# Reshaping a helical minibinder against a Nocardia AAA family ATPase

The target, an AAA family ATPase from Nocardia: MIRHQRAAGTWWTSTVPSNRNRKISLPGDLSPRVIEVLDASAHSLAESGAIVICGLPASGKSTAATYLADRIGAPVFDKDGFAPGLEEAVMTRLTGDPFDRDSDVYRTVVSPHLYDGLVHAAFTVAAHHPVIIDAPLISFIRQAASSGSTLTEYLWTRSGLTPNAIVTTMWFDSANNDIRTRMLARGAARDVPKLTNWDTYESQVLDGGVRTAARAIVDIVVTN

The starting minibinder, 63 residues long: MNKDKLRKLAWKHSQDFFEKLRKILKDNSDDPKIFEELIKSMDKMIDDIVKDLNLTDEELDKL

Computed backbone of the complex, before any changes:
Amino acid sequence: MIRHQRAAGTWWTSTVPSNRNRKISLPGDLSPRVIEVLDASAHSLAESGAIVICGLPASGKSTAATYLADRIGAPVFDKDGFAPGLEEAVMTRLTGDPFDRDSDVYRTVVSPHLYDGLVHAAFTVAAHHPVIIDAPLISFIRQAASSGSTLTEYLWTRSGLTPNAIVTTMWFDSANNDIRTRMLARGAARDVPKLTNWDTYESQVLDGGVRTAARAIVDIVVTN
Amino acid sequence: MNKDKLRKLAWKHSQDFFEKLRKILKDNSDDPKIFEELIKSMDKMIDDIVKDLNLTDEELDKL
Repeated sequence: MIRHQRAAGTWWTSTVPSNRNRKISLPGDLSPRVIEVLDASAHSLAESGAIVICGLPASGKSTAATYLADRIGAPVFDKDGFAPGLEEAVMTRLTGDPFDRDSDVYRTVVSPHLYDGLVHAAFTVAAHHPVIIDAPLISFIRQAASSGSTLTEYLWTRSGLTPNAIVTTMWFDSANNDIRTRMLARGAARDVPKLTNWDTYESQVLDGGVRTAARAIVDIVVTN
Repeated sequence: MNKDKLRKLAWKHSQDFFEKLRKILKDNSDDPKIFEELIKSMDKMIDDIVKDLNLTDEELDKL
């Protein structure tokens, strides 16, 4: 009997009956140094505010978000939690591929509005209760850097809200080989196009300037 | 393409998230008005997607 209470996970799956075993090494385990940074950041959040955890896919940001959320009792605002399956349903109707993340309609219409809604909702709650935002925000990071804004300034402007909470931004910075290894271990369908065309993904995305942009505009860079 | 069907589908998928969030906010004695604002945020997101798809169709008709 799996210990769960709705803990249908996944691979582990699902959690699959008892697959969160602490004796087993899990992909994306946090190092002691990363935990120190997260603990310090958790300590600085009091009754309100937001920590925005950004990074490339498979950089470990979601593991960090879960750790922080559990530690401070904060909700996590991520795209899959906020609108689970919405993105897949919309893209299936628009392009026939639920995992299409590269089409013009996804990049120019669906994705920006999903993240706008996510950020607006999270910042609304952040005025009253601490929140964690777990989102790559690659496109927003590139746009903020291009316009000479910090990520925090850019997100407030994008939200249309008057700044009324402390927002701390983090970039989870991982080496290309570590990202590739984590993607291979996860086996997620959305990663298949990236893994199939790895040299292109690496040169255009991982080495395409987003790390430089992120390091310049976030409050904290976390090497994972 | 049925825009109302898309809105219903989008809202249906978000309900679990809002239930979890409601429990967290209730434990901290937060104002119910916050939840109303979150619903508006979700509805606005859906409305913007639907609206911009219409704009995209108009641009295609121009060709």

The target site was mostly helical. It offered hydrophobic side chains such as Phe77, Phe82, Leu86, Val90 and Val109, histidines at 113, 120, 128 and 129, and the charges of Asp70 and Arg93. All structures and binding outcomes here were computed, and none came from an assay.

The starting binder had no reliably predicted position on the target. Each mutant was made from the running best, and mutated residues always belong to the binder.

## 1. Phe18 to Gln

If Phe18 became Gln, the prediction was weaker binding. Neither version could be placed reliably, so contacts offered no explanation, though a polar amide in place of an aromatic ring may have cost the first helix some hydrophobic packing.

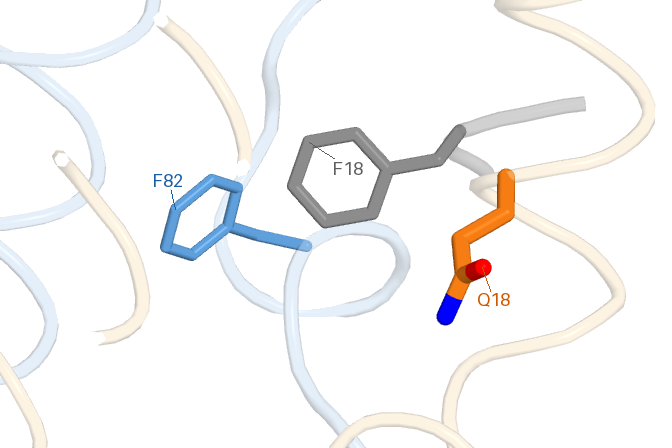
Phe18 to Gln near target Phe82, with the old side chain gray, the new one orange and target residues blue. These views use one predicted model apiece and draw its polar contacts as dashes; the text counts only contacts that most of the models share.

## 2. Ala10 to Ser, Phe18 to Met, Asp52 to Glu

With these mutations present, the predicted hold on the target stayed about the same. The first helix gained a hydroxyl and traded a ring for a flexible hydrophobic chain, while an acid on the second grew longer. The binding mode remained uncertain, and the starting design stayed the running best.

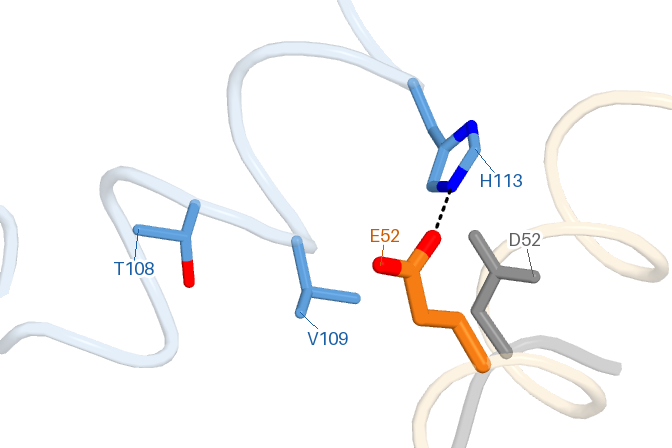
Asp52 to Glu with target Thr108, Val109 and His113.

## 3. Leu21 to Glu, Asp30 to Tyr, Met45 to Lys

Modeling suggested that this trio loosened binding compared with the running best. Again there was no dependable complex to inspect. Each long helix had a hydrophobic residue replaced by a charged one, which would be costly to bury, but those effects could not be separated from that of Tyr30.

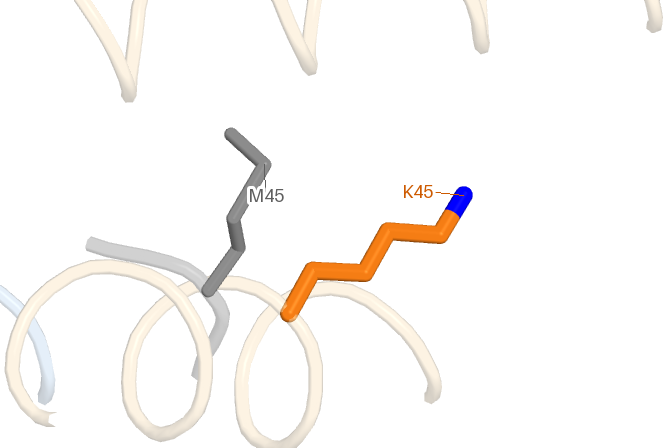
Met45 to Lys, with the old binder laid onto the new pose and no target residue near enough to draw.

## 4. Phe17 to Met, Phe18 to Tyr

Relative to the running best, this pair left the predicted association essentially unaltered. Both first-helix positions kept large side chains capable of hydrophobic packing, and the binder still had no settled position. Neither mutation was kept.

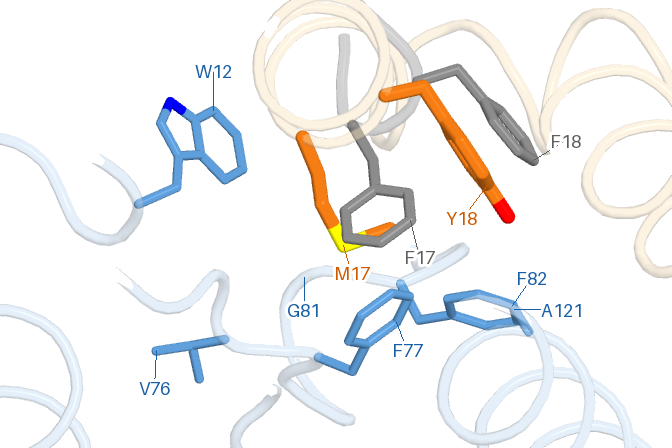
Phe17 to Met and Phe18 to Tyr among target residues including Phe77, Gly81 and Phe82.

## 5. Leu38 to Ala, Ile46 to Phe

The predicted verdict on these second-helix mutations was a large improvement. A well-defined complex appeared, in which Phe46 rested against target Leu86 and Ala38 only grazed target Ala121, Thr124 and Val125.

Plausibly, the small alanine let the helix approach more closely while the phenyl ring supplied a broad surface for the target leucine. Neither was tried alone, so the credit belonged to the pair, and this mutant became the running best.

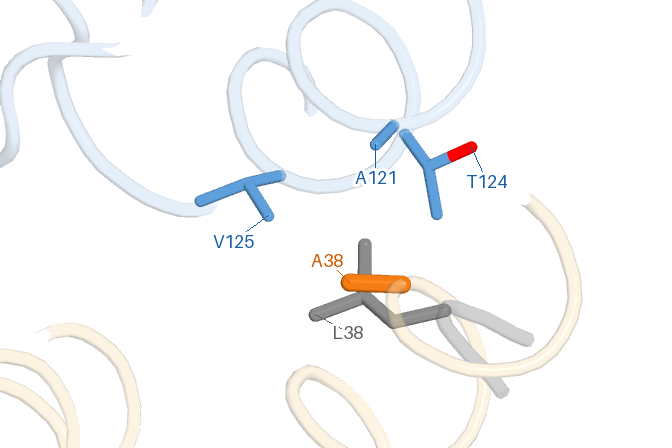
Leu38 to Ala facing target Ala121, Thr124 and Val125.

## 6. Leu25 to Ser, Asn28 to Ser, Leu53 to Val

For complex formation, the computed consequence of these mutations was a large loss. Leu25 in the first helix and Asn28 in the following loop had both leaned on target His129, while second-helix Leu53 had met target Leu94 and Val109. With all three shortened, the binder could no longer be placed reliably, perhaps because packing had thinned at both ends of the interface.

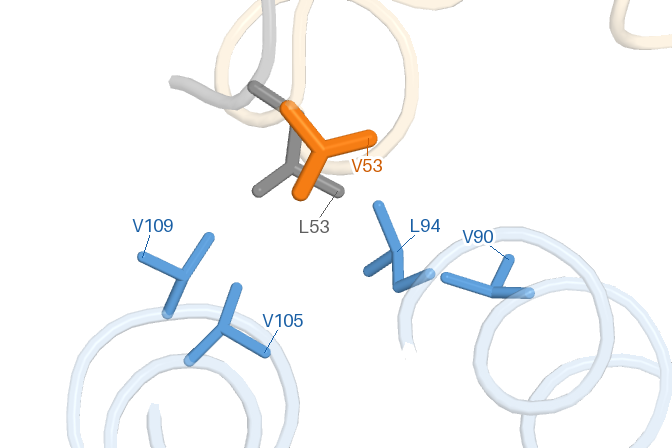
Leu53 to Val with target Val90, Leu94, Val105 and Val109.

## 7. Ile34 to Leu

If Ile34 became Leu, the binder was expected to bind less well. Either isomer, early in the second helix, lay against target Val125 and His128. Elsewhere, binder Lys62 came close to target Arg93, bringing like charges together. That repulsion or the altered branching may have hurt, and Ile34 stayed.

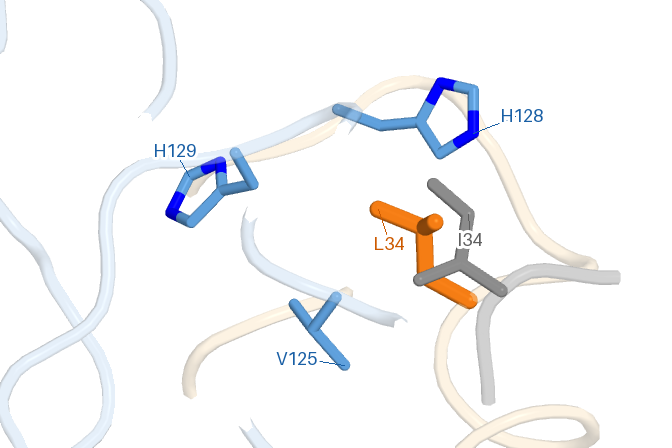
Ile34 to Leu beside target Val125, His128 and His129.

## 8. Asn28 to Trp

With Trp at loop position 28, the predicted hold loosened sharply. The indole kept the asparagine's contact with target His129 and also reached target Pro130, but binder His13 lost its backbone-to-backbone hydrogen bond with target Gly85. The bulky ring may have shifted the binder or strained the loop, although the contacts did not establish a cause.

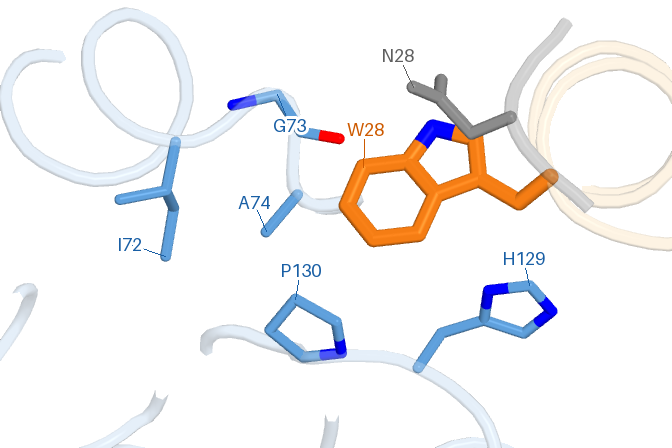
Asn28 to Trp near target Gly73, Ala74, His129 and Pro130.

## 9. His13 to Met

Modeling suggested that His13 to Met greatly loosened binding. From the first helix, histidine had nestled against target Gly85 and Leu86 and hydrogen-bonded to the Gly85 backbone. The mutant had no trustworthy placement. A flexible thioether may have been a poor substitute for a compact ring against this exposed stretch of backbone.

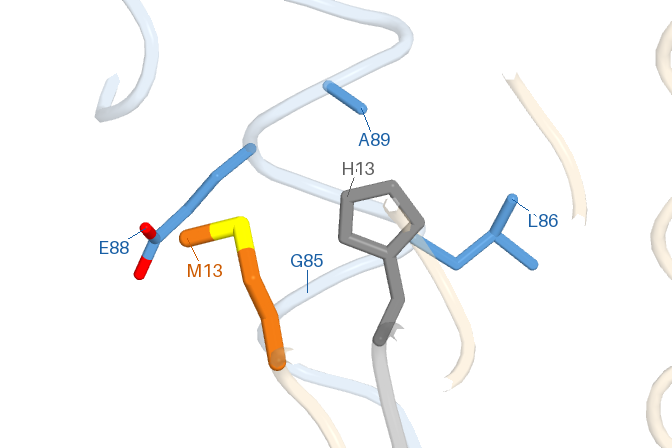
His13 to Met with target Gly85, Leu86, Glu88 and Ala89.

## 10. Asp52 to Tyr

Relative to the running best, Asp52 to Tyr weakened the predicted association severely. The aspartate, late in the second helix, had touched target His113 and formed a hydrogen bond with it. With tyrosine, the complex became ill-defined. A short carboxylate is a good partner for a histidine NH, and a large neutral phenol probably could not reproduce that arrangement.

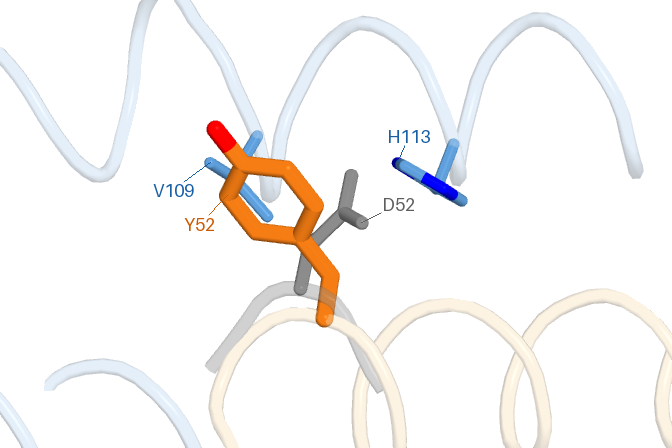
Asp52 to Tyr beside target Val109 and His113.

## 11. Ile24 to Lys

In short, Ile24 to Lys was a predicted improvement. Near the end of the first helix, isoleucine had contacted target Pro75, whereas lysine lay along both Ala74 and Pro75. Its longer chain probably extended the packing while bringing a positive charge toward target Asp70.

The backbone-to-backbone bond between binder His13 and target Gly85 disappeared here too, so its loss alone was unlikely to explain mutant 8. Lys24 joined the running best.

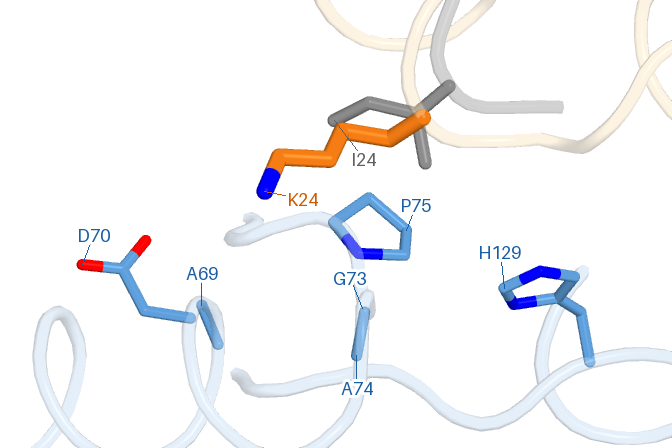
Ile24 to Lys among target residues including Asp70, Ala74 and Pro75.

## 12. His13 to Leu, Asp52 to Ala

The computed effect of this pair on complex formation was a heavy loss. His13 had still made a hydrogen bond to the backbone of target Gly85, and Asp52 had bonded to target His113. Neither replacement side chain could hydrogen-bond, and the binder lost its defined position. This mutant alone could not show which mutation mattered more.

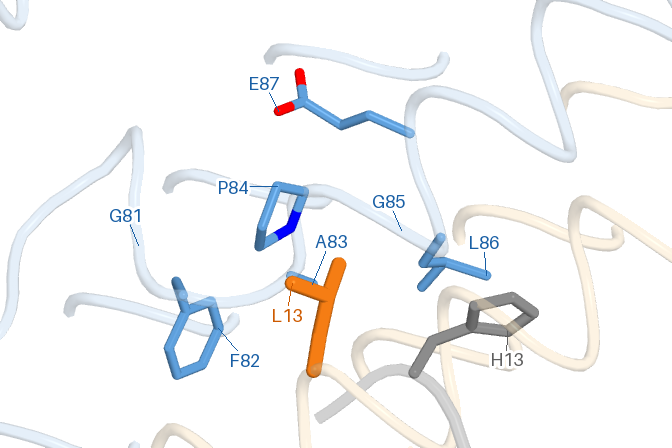
His13 to Leu, with the mutant laid onto the earlier design's pose, beside target Gly81 through Glu87.

## 13. Asp52 to Ala

If Asp52 alone became Ala, predicted binding was far worse. The methyl group merely brushed target Val109 and His113, and the hydrogen bond to His113 was gone. This mutation could therefore have sufficed for the previous setback. Since both a larger and a smaller neutral residue fared badly, the carboxylate itself appeared to matter.

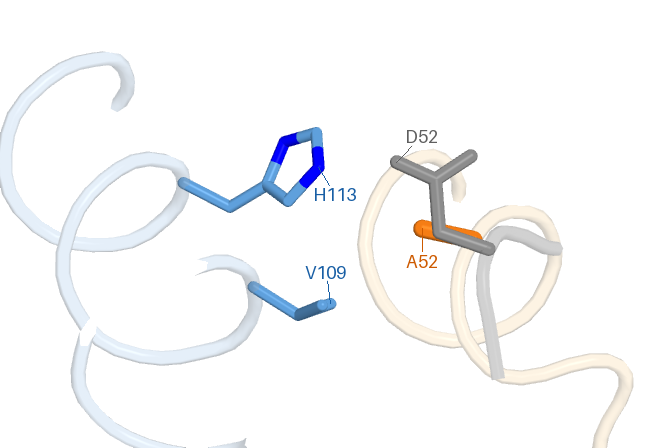
Asp52 to Ala opposite target Val109 and His113.

## 14. His13 to Met, Ile34 to Leu, Met45 to Leu

With these three in place, the predicted hold slackened greatly, and no reliable complex remained. Met45 had reached from the middle of the second helix to target Phe82, His113, Leu114 and Gly117, a niche that might suit an unbranched chain better than leucine. However, the other two mutations had each hurt alone, so Leu45 could not be singled out.

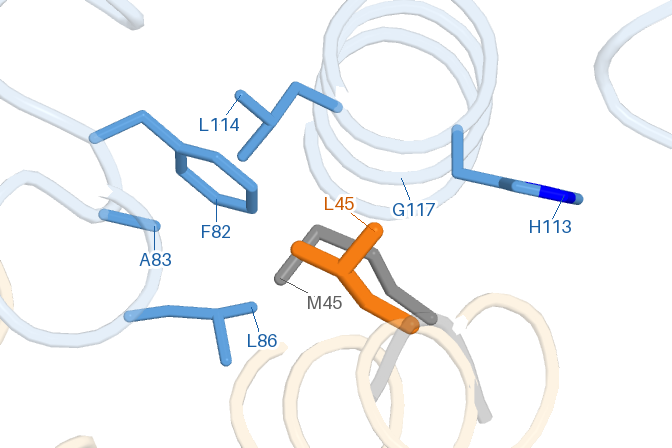
Met45 to Leu among target residues including Phe82, His113, Leu114 and Gly117.

## 15. His13 to Leu, Leu25 to His, Ala38 to Ile

The modeled complex suggested that this combination bound more loosely than the running best. Leu13 stayed against target Gly85 and Leu86 without the histidine's hydrogen bond. Position 25 left target His129 for Ala69, Pro75 and Val76, bonding to the Val76 backbone. Ile38 met target Phe77 instead of the helix that alanine had skimmed.

Other contacts moved too. Binder Leu21 lost target Phe77, binder Lys24 lost target Pro75, and binder Ile34 slid from target His128 to His129. Binder Phe17 and Lys33 picked up target Gly81 and His128, respectively. The binder seemed to have been reseated less favorably, possibly by the bulk at 38 or the histidine at 25.

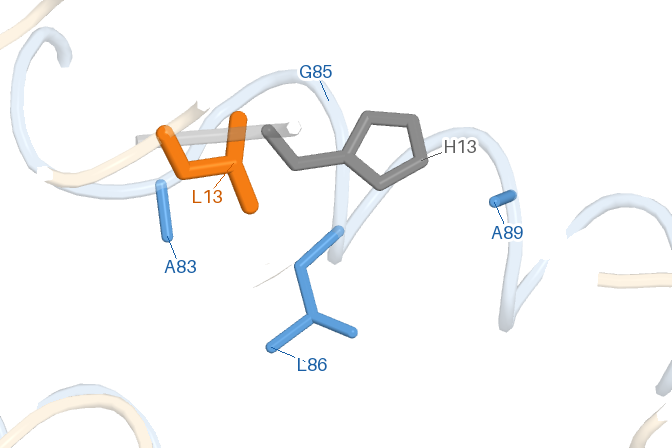
His13 to Leu with target Ala83, Gly85, Leu86 and Ala89.

## 16. His13 to Leu, Glu37 to Asp, Leu63 to Met

Relative to the running best, these mutations strengthened the predicted association. Leu13 gave up the hydrogen bond to target Gly85 but covered Ala89 as well as Gly85 and Leu86. At the C terminus, Met63 kept leucine's contacts with target Ala89 and Val90 and extended to Arg93. Second-helix Asp37 touched target Thr124 as glutamate had, and binder Ile49 gained contact with target Val90.

Fuller nonpolar coverage of the target helix carrying Ala89 and Val90 was a reasonable explanation, though no mutation was isolated. The His13 hydrogen bond was evidently dispensable in this setting. All three mutations were carried forward.

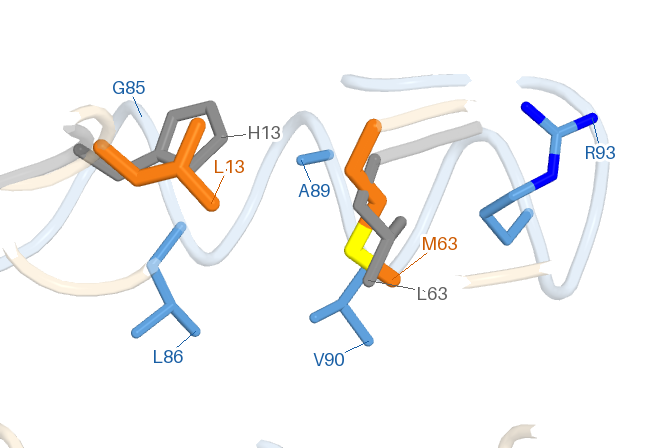
His13 to Leu and Leu63 to Met along target Gly85, Leu86, Ala89, Val90 and Arg93.

## 17. Leu13 to Met, Phe17 to Leu, Leu21 to Phe

This first-helix trio amounted to a large predicted setback. Leu13 had covered target Gly85, Leu86 and Ala89, Phe17 had met target Phe77 and Phe82, and Leu21 had sat against target Pro75 and Phe77. The mutant could not be positioned with confidence. Moving the ring from 17 to 21 may have spoiled the fit against the target's aromatics, but Met13, already unfavorable in place of histidine, was also a suspect.

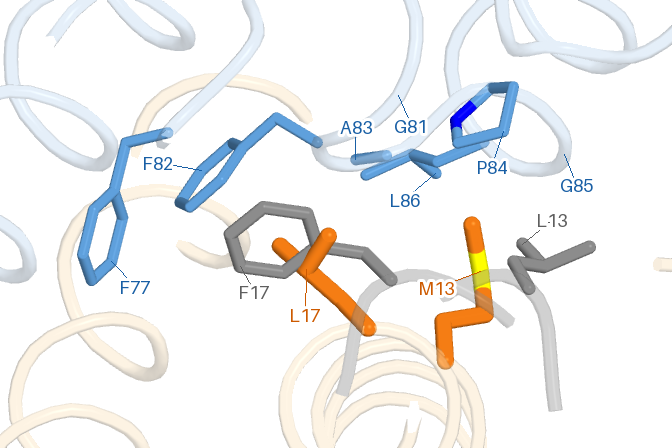
Leu13 to Met and Phe17 to Leu near target Phe77, Phe82, Gly85 and Leu86.

## The best design and what this target wants

The overall best was mutant 16: MNKDKLRKLAWKLSQDFFEKLRKKLKDNSDDPKIFEDAIKSMDKMFDDIVKDLNLTDEELDKM

It carried His13 to Leu, Ile24 to Lys, Glu37 to Asp, Leu38 to Ala, Ile46 to Phe and Leu63 to Met. Its predicted binding was far better than the starting design's, and its interface was modeled with confidence.

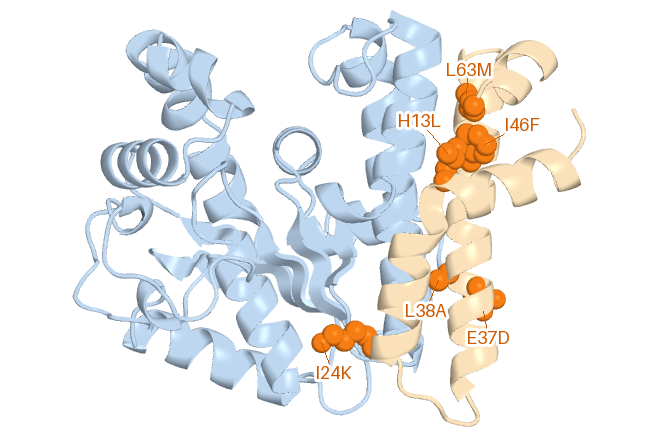
The final complex, with the target pale blue, the binder pale orange and side chains that differ from the start as orange spheres.

The predictions favored a broad hydrophobic face across two helices. At its center, binder Phe17, Leu21, Met42 and Met45 covered the region around target Phe77 and Phe82, while binder Leu13 and Phe46 shared target Leu86. Binder Ile49, Leu53 and Met63 continued the packing toward target Val90 and Leu94, and binder Leu25 and Ile34 covered the other end, near target His128 and His129. A small residue at 38 together with an aromatic one at 46 was strongly favored.

Among polar positions, the evidence was strongest for an aspartate at 52, hydrogen-bonded to target His113. Lysine was preferred to isoleucine at 24 and formed a salt bridge with target Asp70 in the final model. Binder Ser41 hydrogen-bonded to target His120, though it was never varied.

The predictions argued against Ala or Tyr at 52, Met at 13, Trp at 28 and Leu at 34. Less certainly, because the mutations came in groups, they also disfavored shortening Leu25 and Leu53, enlarging Ala38, and exchanging the side chains at 17 and 21.